# Editing a nanobody against an LprI-like protein

The target is the lysozyme inhibitor LprI-like N-terminal domain-containing protein.

Target sequence: MPSICADAPNQAEGTLCAKRKLEAAEAGMARARDALQAKLDPVGRRNLDLAQQAWRRFRDLECHLETGYDADNLDRNGTIMPMLLGECATALTERRARDLTDQMACPGGDLSCER

Starting nanobody (numbered sequentially, like the target): QVQLQESGGGLVAAGGSLRLSCAASGNIIFSAYTGWYRQAPGKERELVASIVFDDMINYADSVKGRFTISRDNAKNTVYLAMASLKPEDTAVYYCAALAVVRKKKKKKEKEERDYWGQGTQVTVSS

A model of the two together, with the target as the first chain:
Amino acid sequence: MPSICADAPNQAEGTLCAKRKLEAAEAGMARARDALQAKLDPVGRRNLDLAQQAWRRFRDLECHLETGYDADNLDRNGTIMPMLLGECATALTERRARDLTDQMACPGGDLSCER
Amino acid sequence: QVQLQESGGGLVAAGGSLRLSCAASGNIIFSAYTGWYRQAPGKERELVASIVFDDMINYADSVKGRFTISRDNAKNTVYLAMASLKPEDTAVYYCAALAVVRKKKKKKEKEERDYWGQGTQVTVSS
């Protein structure tokens, strides 16, 4: 797998590269989510669940905006578009994983924490 | 020629449910993108639902909450579960996919192309 998916020998390999990177980013975020969830009470767990649902919707729509994805006209996107969507989603998912990890220092809004 | 084949359409009463399936003929394999479009008489074709990487799902506002797209990679098949059907859902439904053709002698050569099915009629009676 190339370090930059656009450097793959063809578009099918670039697309596969992006899929694998997104899967890895999703796994990292899942681990961060599970770790944070374990530190929260029931209210915090519900808030986390709702926040993750909203964040995932935001991620996907933000990547439509950033890449220019045209969901209504498949032919206008070209075969490069899944790779671009995947790379965008990977970046946002990695950032979310870091944000969740950082929150574990002050879980549930503990005001006595230093940030 | 290699084509996608939709199935599961038909006549159903308003409020009813249907499940559409899309499978590849020949030796094509679905890549990252699969989706469903529909075209009603006198209207332009519109997106209904799409899924990228089994993860990034998009629905038209008119079907959100009622339709569910899913993908079974082991069966190389994409589905559209339709519930709470309305007369305005009446249309020909088309499967679209980004896919590759497996070539026997050039296992490293992979070309992605957009493929479309021939359509399946869904009719929702009032």

Every structure and binding outcome here comes from computation, not measurement.

## CDR2 and its neighbors

Variant 1 gave the binder glycine in place of Ser50, which grazed the target's Tyr69, and tyrosine in place of Met56, which lay against its Asp60, Leu85 and Ala89. It ranked far worse than the start. No reliable pose emerged; the ring may have been a poor fit for space occupied by flexible methionine.

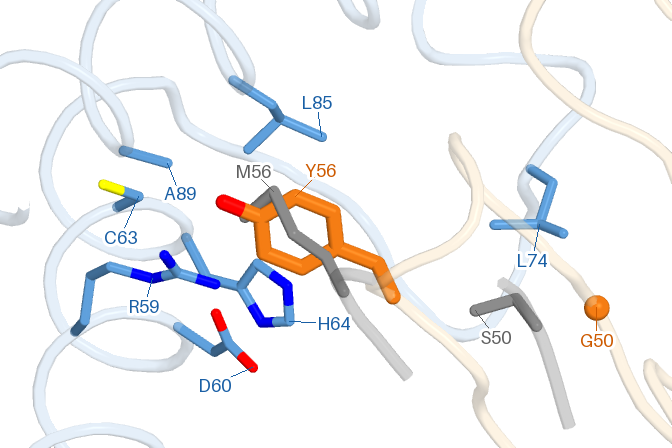
Tyr56 and Gly50 with target Asp60, Leu85 and Ala89, showing old side chains in gray, new ones in orange and target residues in blue. Dashes in these pictures mark polar contacts in a single prediction; the discussion ignores those that don't recur across predictions.

Variant 2 used arginine in place of Tyr33, which rested on the target's Leu74, and leucine in place of Asp54, which brushed its Lys19. Predicted binding was much weaker. The placement was uncertain, but a charge beside leucine and a lost acid near lysine were both plausible costs.

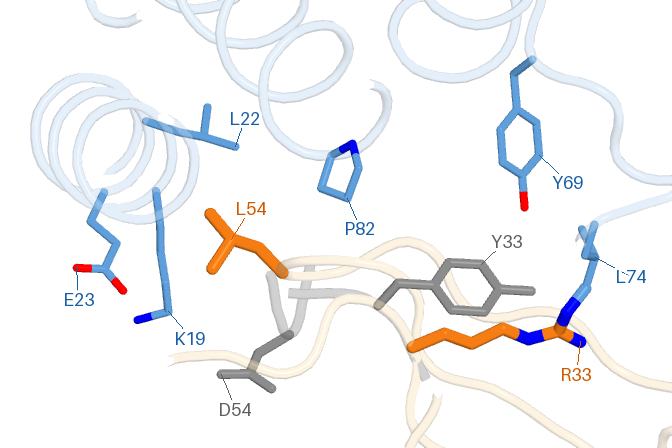
Arg33 and Leu54 with target Lys19, Tyr69 and Leu74.

Variant 3 carried valine in place of Ile29, glutamate in place of Asp54 and lysine in place of Arg113. Only Asp54 had reached the target, lightly, at Lys19. Conservative as they were, the edits were predicted to destabilize the complex severely, leaving no dependable pose to explain why.

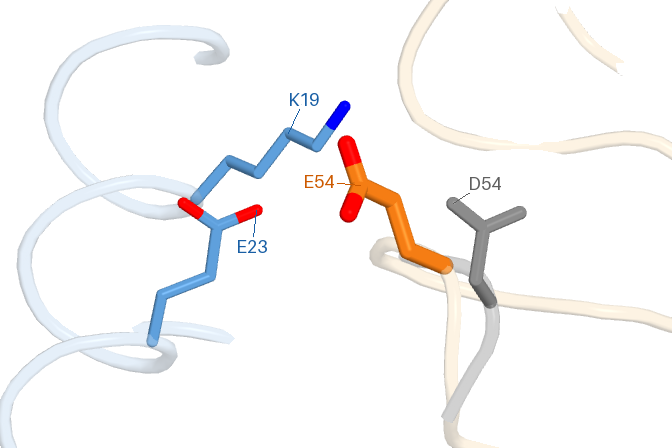
Glu54, overlaid on the earlier pose, with target Lys19 and Glu23.

Variant 4 had proline in place of Val52, at the edge of the target's Pro82 and Leu85, and asparagine in place of Leu98, which pressed against its Thr79 and Pro82. Predicted binding was greatly reduced. The model found no convincing arrangement; proline may have distorted the backbone, or asparagine weakened a nonpolar contact.

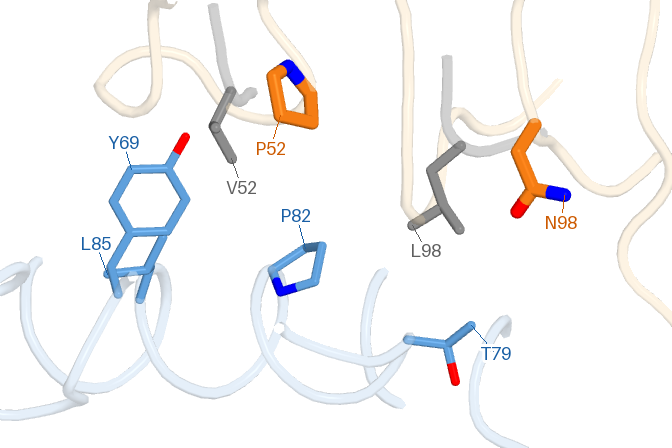
Pro52 and Asn98 with target Thr79, Pro82 and Leu85.

Variant 5 put phenylalanine in place of Tyr33, beside the target's Leu74, and methionine in place of Ile57, which skimmed its Asp60. The pair ranked far below the start. Without a trustworthy pose, the cause remained unclear.

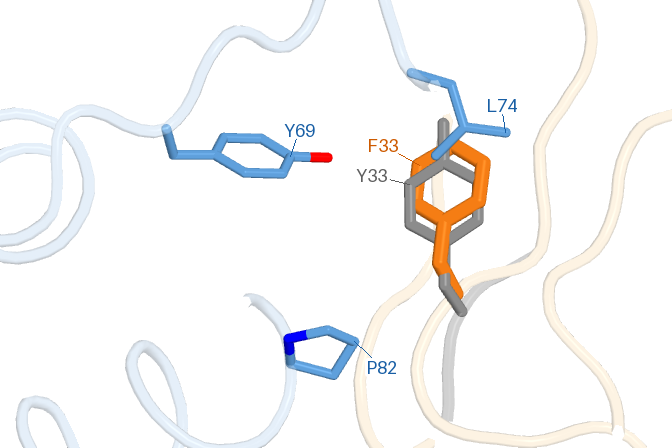
Phe33, overlaid on the earlier pose, with target Tyr69, Leu74 and Pro82.

## The surface from target Asn10 to Lys19 and around Pro82

Variant 6 combined valine in place of Ile29, which had no stable contact, with tyrosine in place of Lys110, which hovered near the target's Asn10, Ala12 and Glu13. It ranked better, and both edits entered the current lead. Val29 stayed clear, while Tyr110 lay on the target's Glu13 and the binder's Phe30 settled against target Thr15, Leu16 and Lys19. This added packing may have outweighed a lost hydrogen bond from binder Tyr37 to the target's Ala71 backbone.

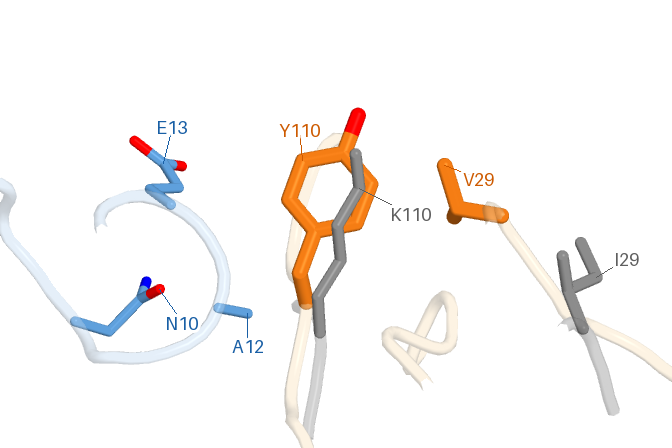
Tyr110 and Val29 with target Asn10, Ala12 and Glu13.

Variant 7 tried valine in place of Ser50, just touching the target's Tyr69, and leucine in place of Met56, against its Asp60, Leu85 and Ala89. Predicted binding was far weaker than for the current lead. Again the pose was unresolved. Since both attempts changed these positions together, either could have been the sensitive one.

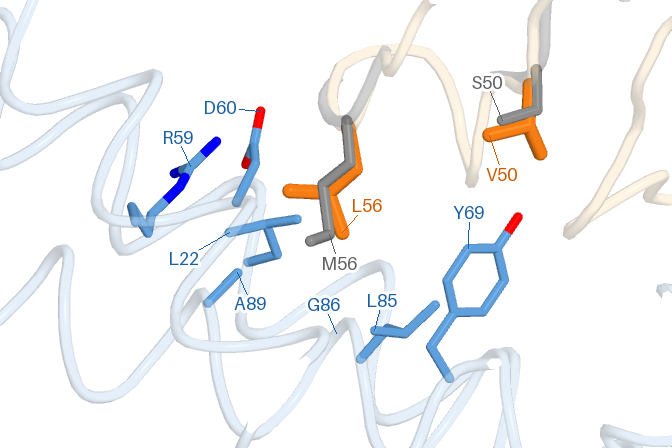
Leu56 and Val50 with target Asp60, Tyr69, Leu85 and Ala89.

Variant 8 introduced aspartate in place of Phe53, which covered the target's Thr15, Ala18, Lys19 and Pro82, and isoleucine in place of Glu112, which met its Ala12 and Thr79 and hydrogen-bonded to Thr15. The result ranked worse. Ile112 lay against target Gln11, Ala12 and Thr15, but Asp53 held no lasting contact. Losing the ring's broad surface was the likelier cost.

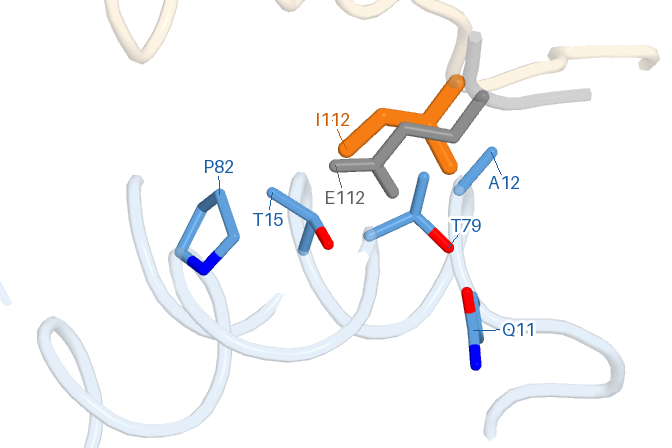
Ile112 with target Gln11, Ala12, Thr15 and Thr79.

Variant 9 had serine in place of Ala32, methionine in place of Leu98 and aspartate in place of Tyr110. On the target, these had touched Pro82, Thr79 with Pro82, and Glu13, respectively. Predicted binding was sharply reduced. Ser32 and Met98 kept Pro82, but Met98 missed Thr79, Asp110 left Glu13, and the binder's Phe30 lost its contacts. Thinner packing overall probably contributed.

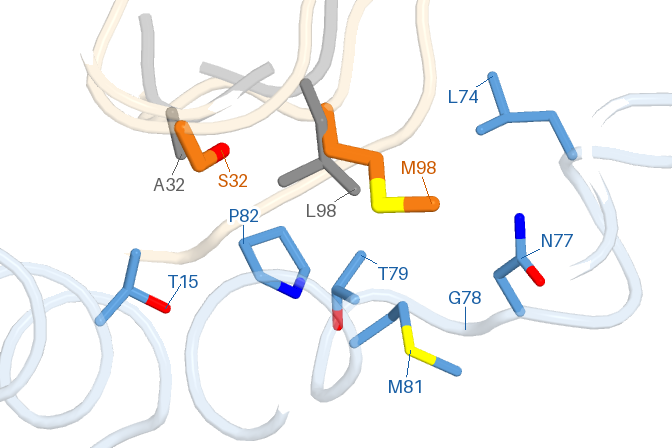
Met98 and Ser32 with target Thr15, Thr79 and Pro82.

Variant 10 used methionine in place of Phe30, which lay across the target's Thr15, Leu16 and Lys19, and leucine in place of Val52, against its Pro82. The edits were predicted to destabilize the complex substantially. Met30 kept the same partners, whereas Leu52 shifted to target Leu85 and the binder's Phe53 lost target Thr15. Extra bulk may have displaced CDR2, although the contacts hardly explained so large a drop.

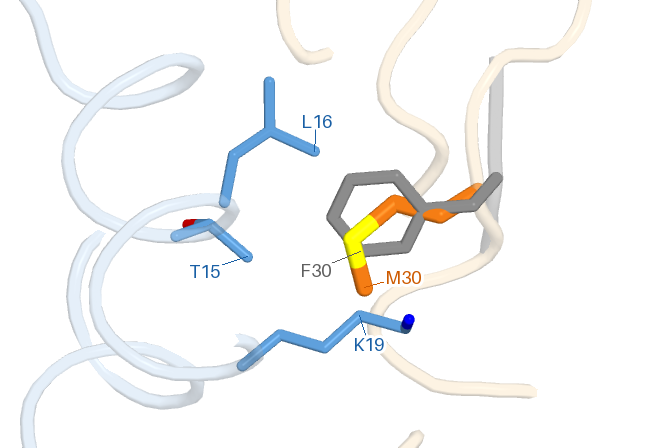
Met30 with target Thr15, Leu16 and Lys19.

Variant 11 brought aspartate in place of Phe30, isoleucine in place of Tyr33 and leucine in place of Glu112. On the target, Phe30 had covered Thr15, Leu16 and Lys19; Tyr33 had touched Leu74 and hydrogen-bonded to Tyr69; and Glu112 had met Ala12 and Thr79 and hydrogen-bonded to Thr15. Predicted binding improved, making this the current lead.

Asp30 formed a salt bridge with target Lys19, Ile33 added target Pro82 to its neighbors, and Leu112 nestled against target Gln11, Ala12 and Thr79. The binder's Tyr37 also regained its backbone hydrogen bond. Charge pairing and nonpolar packing could both have helped, but no edit was tested alone.

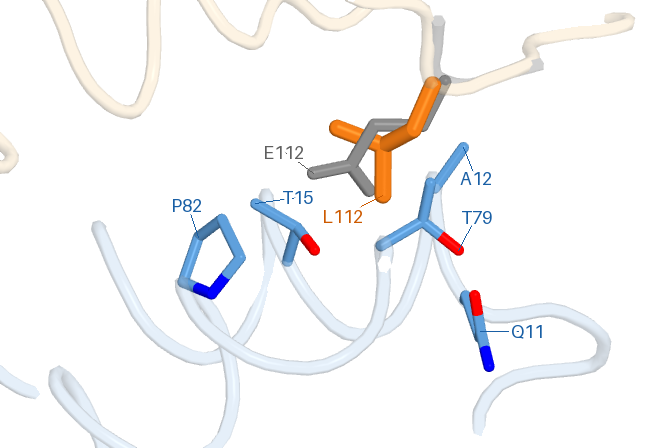
Leu112 with target Gln11, Ala12 and Thr79.

## Target Lys19 and the charges near CDR2

Variant 12 placed tyrosine at two sites: in place of Asp30, the salt-bridge partner of the target's Lys19, and in place of Phe53, against its Thr15, Lys19, Pro82 and Gly86. Predicted binding was essentially unchanged, and the current lead stayed. Tyr30 still touched Lys19, while Tyr53 kept broad packing and hydrogen-bonded to the Pro82 backbone. Either the salt bridge was dispensable or the new contacts offset its loss.

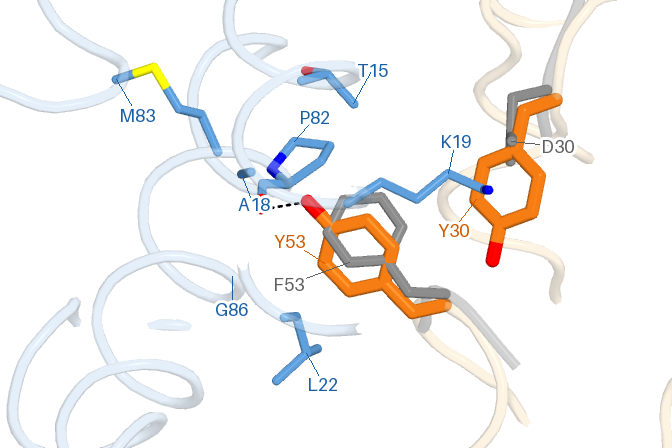
Tyr53 and Tyr30 with target Lys19, Leu22, Pro82 and Gly86.

Variant 13 had phenylalanine in place of Asp30, glycine in place of Asp55 and alanine in place of Leu112. On the target, Asp30 had paired with Lys19; Asp55 had touched Leu22 and paired with Arg56 and Arg59, despite nearby Glu26 and Asp60; and Leu112 had met Gln11, Ala12 and Thr79. It ranked far worse. Phe30 recovered its earlier contacts, but Gly55 only grazed Arg56 and Ala112 kept just Ala12. The two shortened side chains were the likelier culprits.

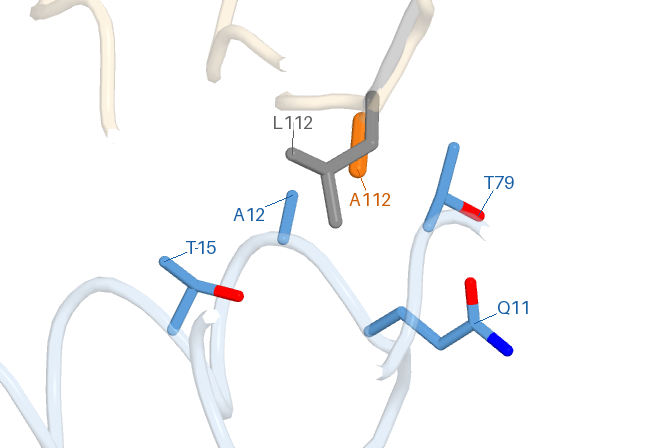
Ala112 with target Gln11, Ala12, Thr15 and Thr79.

Variant 14 carried aspartate in place of Phe53, which spanned the target's Thr15, Lys19, Pro82 and Gly86, and asparagine in place of Asp55, which paired with its Arg56 and Arg59. Predicted binding was much weaker. Asp53 merely brushed target Leu22, and Asn55 hydrogen-bonded to target Glu26 and Arg56. Relieving repulsion from the nearby acids apparently could not repay the lost ring and salt bridges.

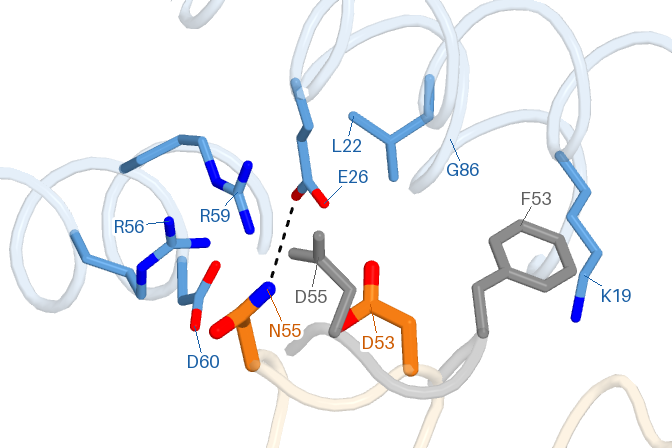
Asn55 and Asp53 with target Leu22, Glu26, Arg56 and Arg59.

## CDR1 and the CDR3 edge

Variant 15 used valine in place of Ala32, which sat on the target's Pro82, and asparagine in place of Asp114, which grazed its Asp75. The pair was predicted to stabilize the complex and became the current lead. Val32 reached both Thr15 and Pro82 on the target, Asn114 stayed peripheral, and the binder's Asp54 gained a salt bridge to target Lys19. Fuller packing and the removal of an acid near Asp75 were both plausible benefits.

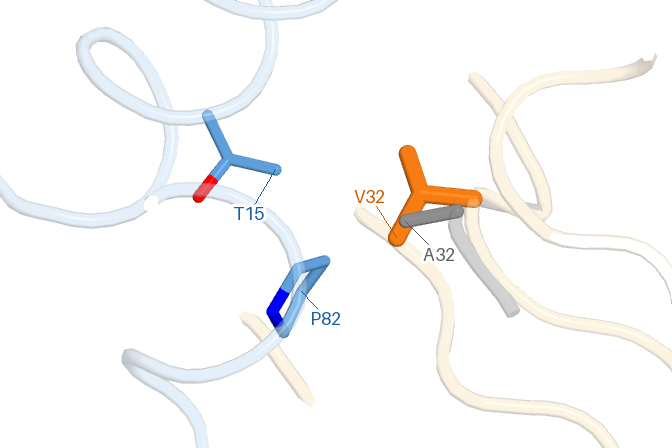
Val32 with target Thr15 and Pro82.

Variant 16 put arginine in place of Leu112, against the target's Gln11, Ala12 and Thr79, and aspartate in place of Asn114, at the fringe of its Leu74 and Asp75. Predicted binding was reduced. Neither new residue held a contact, and the binder's Asp54 lost its salt bridge, although binder Lys108 gained one with target Glu13. Arginine probably suited leucine's small patch poorly.

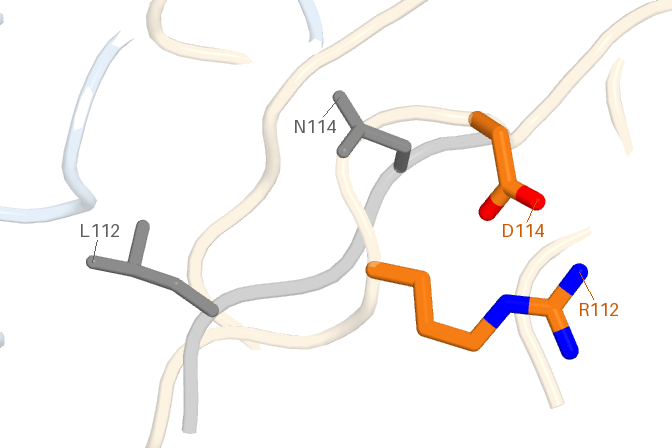
Arg112 and Asp114, with the old binder overlaid on the new pose and no target residue close enough to draw.

Variant 17 combined leucine in place of Ser31, glycine in place of Lys108 and glutamate in place of Tyr110. Only Tyr110 had a steady target contact, with Glu13. It ranked about level with the current lead and was not kept. Leu31 and Gly108 stayed clear, while Glu110 sat near the like-charged Glu13, suggesting a tolerant edge in this design.

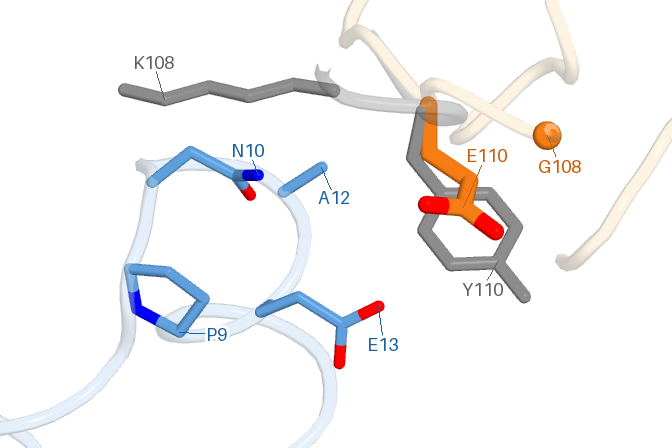
Glu110 and Gly108 with target Asn10, Ala12 and Glu13.

## The whole interface

Variant 15 was the best overall, ranking far better than the start, with a confidently predicted interface. It had accumulated Val29, Asp30, Val32, Ile33, Tyr110, Leu112 and Asn114.

Final nanobody: QVQLQESGGGLVAAGGSLRLSCAASGNIVDSVITGWYRQAPGKERELVASIVFDDMINYADSVKGRFTISRDNAKNTVYLAMASLKPEDTAVYYCAALAVVRKKKKKKEYELRNYWGQGTQVTVSS

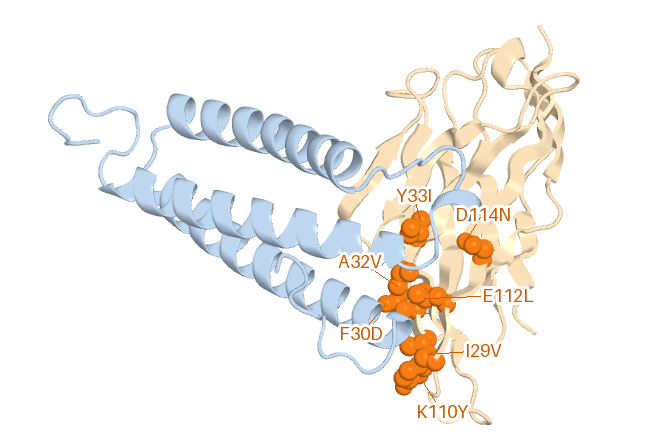
The final complex, with the target in pale blue, the binder in pale orange and side chains differing from the start as orange spheres.

Although the edits always came in groups, the predictions favored nonpolar coverage around the target's Pro82, supplied by the binder's Val32, Ile33, Leu98 and an aromatic residue at 53. They also favored leucine at binder position 112, against target Gln11, Ala12 and Thr79. Binder Met56 remained against target Asp60 and Leu85, while framework Tyr37 and Leu47 held target Ala71 and Asp72.

For charge, the predictions favored keeping binder Asp55 facing target Arg56 and Arg59, with Asp54 near target Lys19 and a neutral residue at binder position 114 near target Asp75. Binder position 30 accepted aspartate or a ring against Lys19, and position 110 tolerated glutamate in the final design.

The edits to avoid, judging by the groups that ranked worse, were aspartate at binder position 53, loss of the acid at 55, and alanine or arginine at 112. Every variant that altered binder Ser50, Val52, Asp54, Met56, Ile57 or Leu98 also ranked far worse, so the predictions favored leaving those residues alone.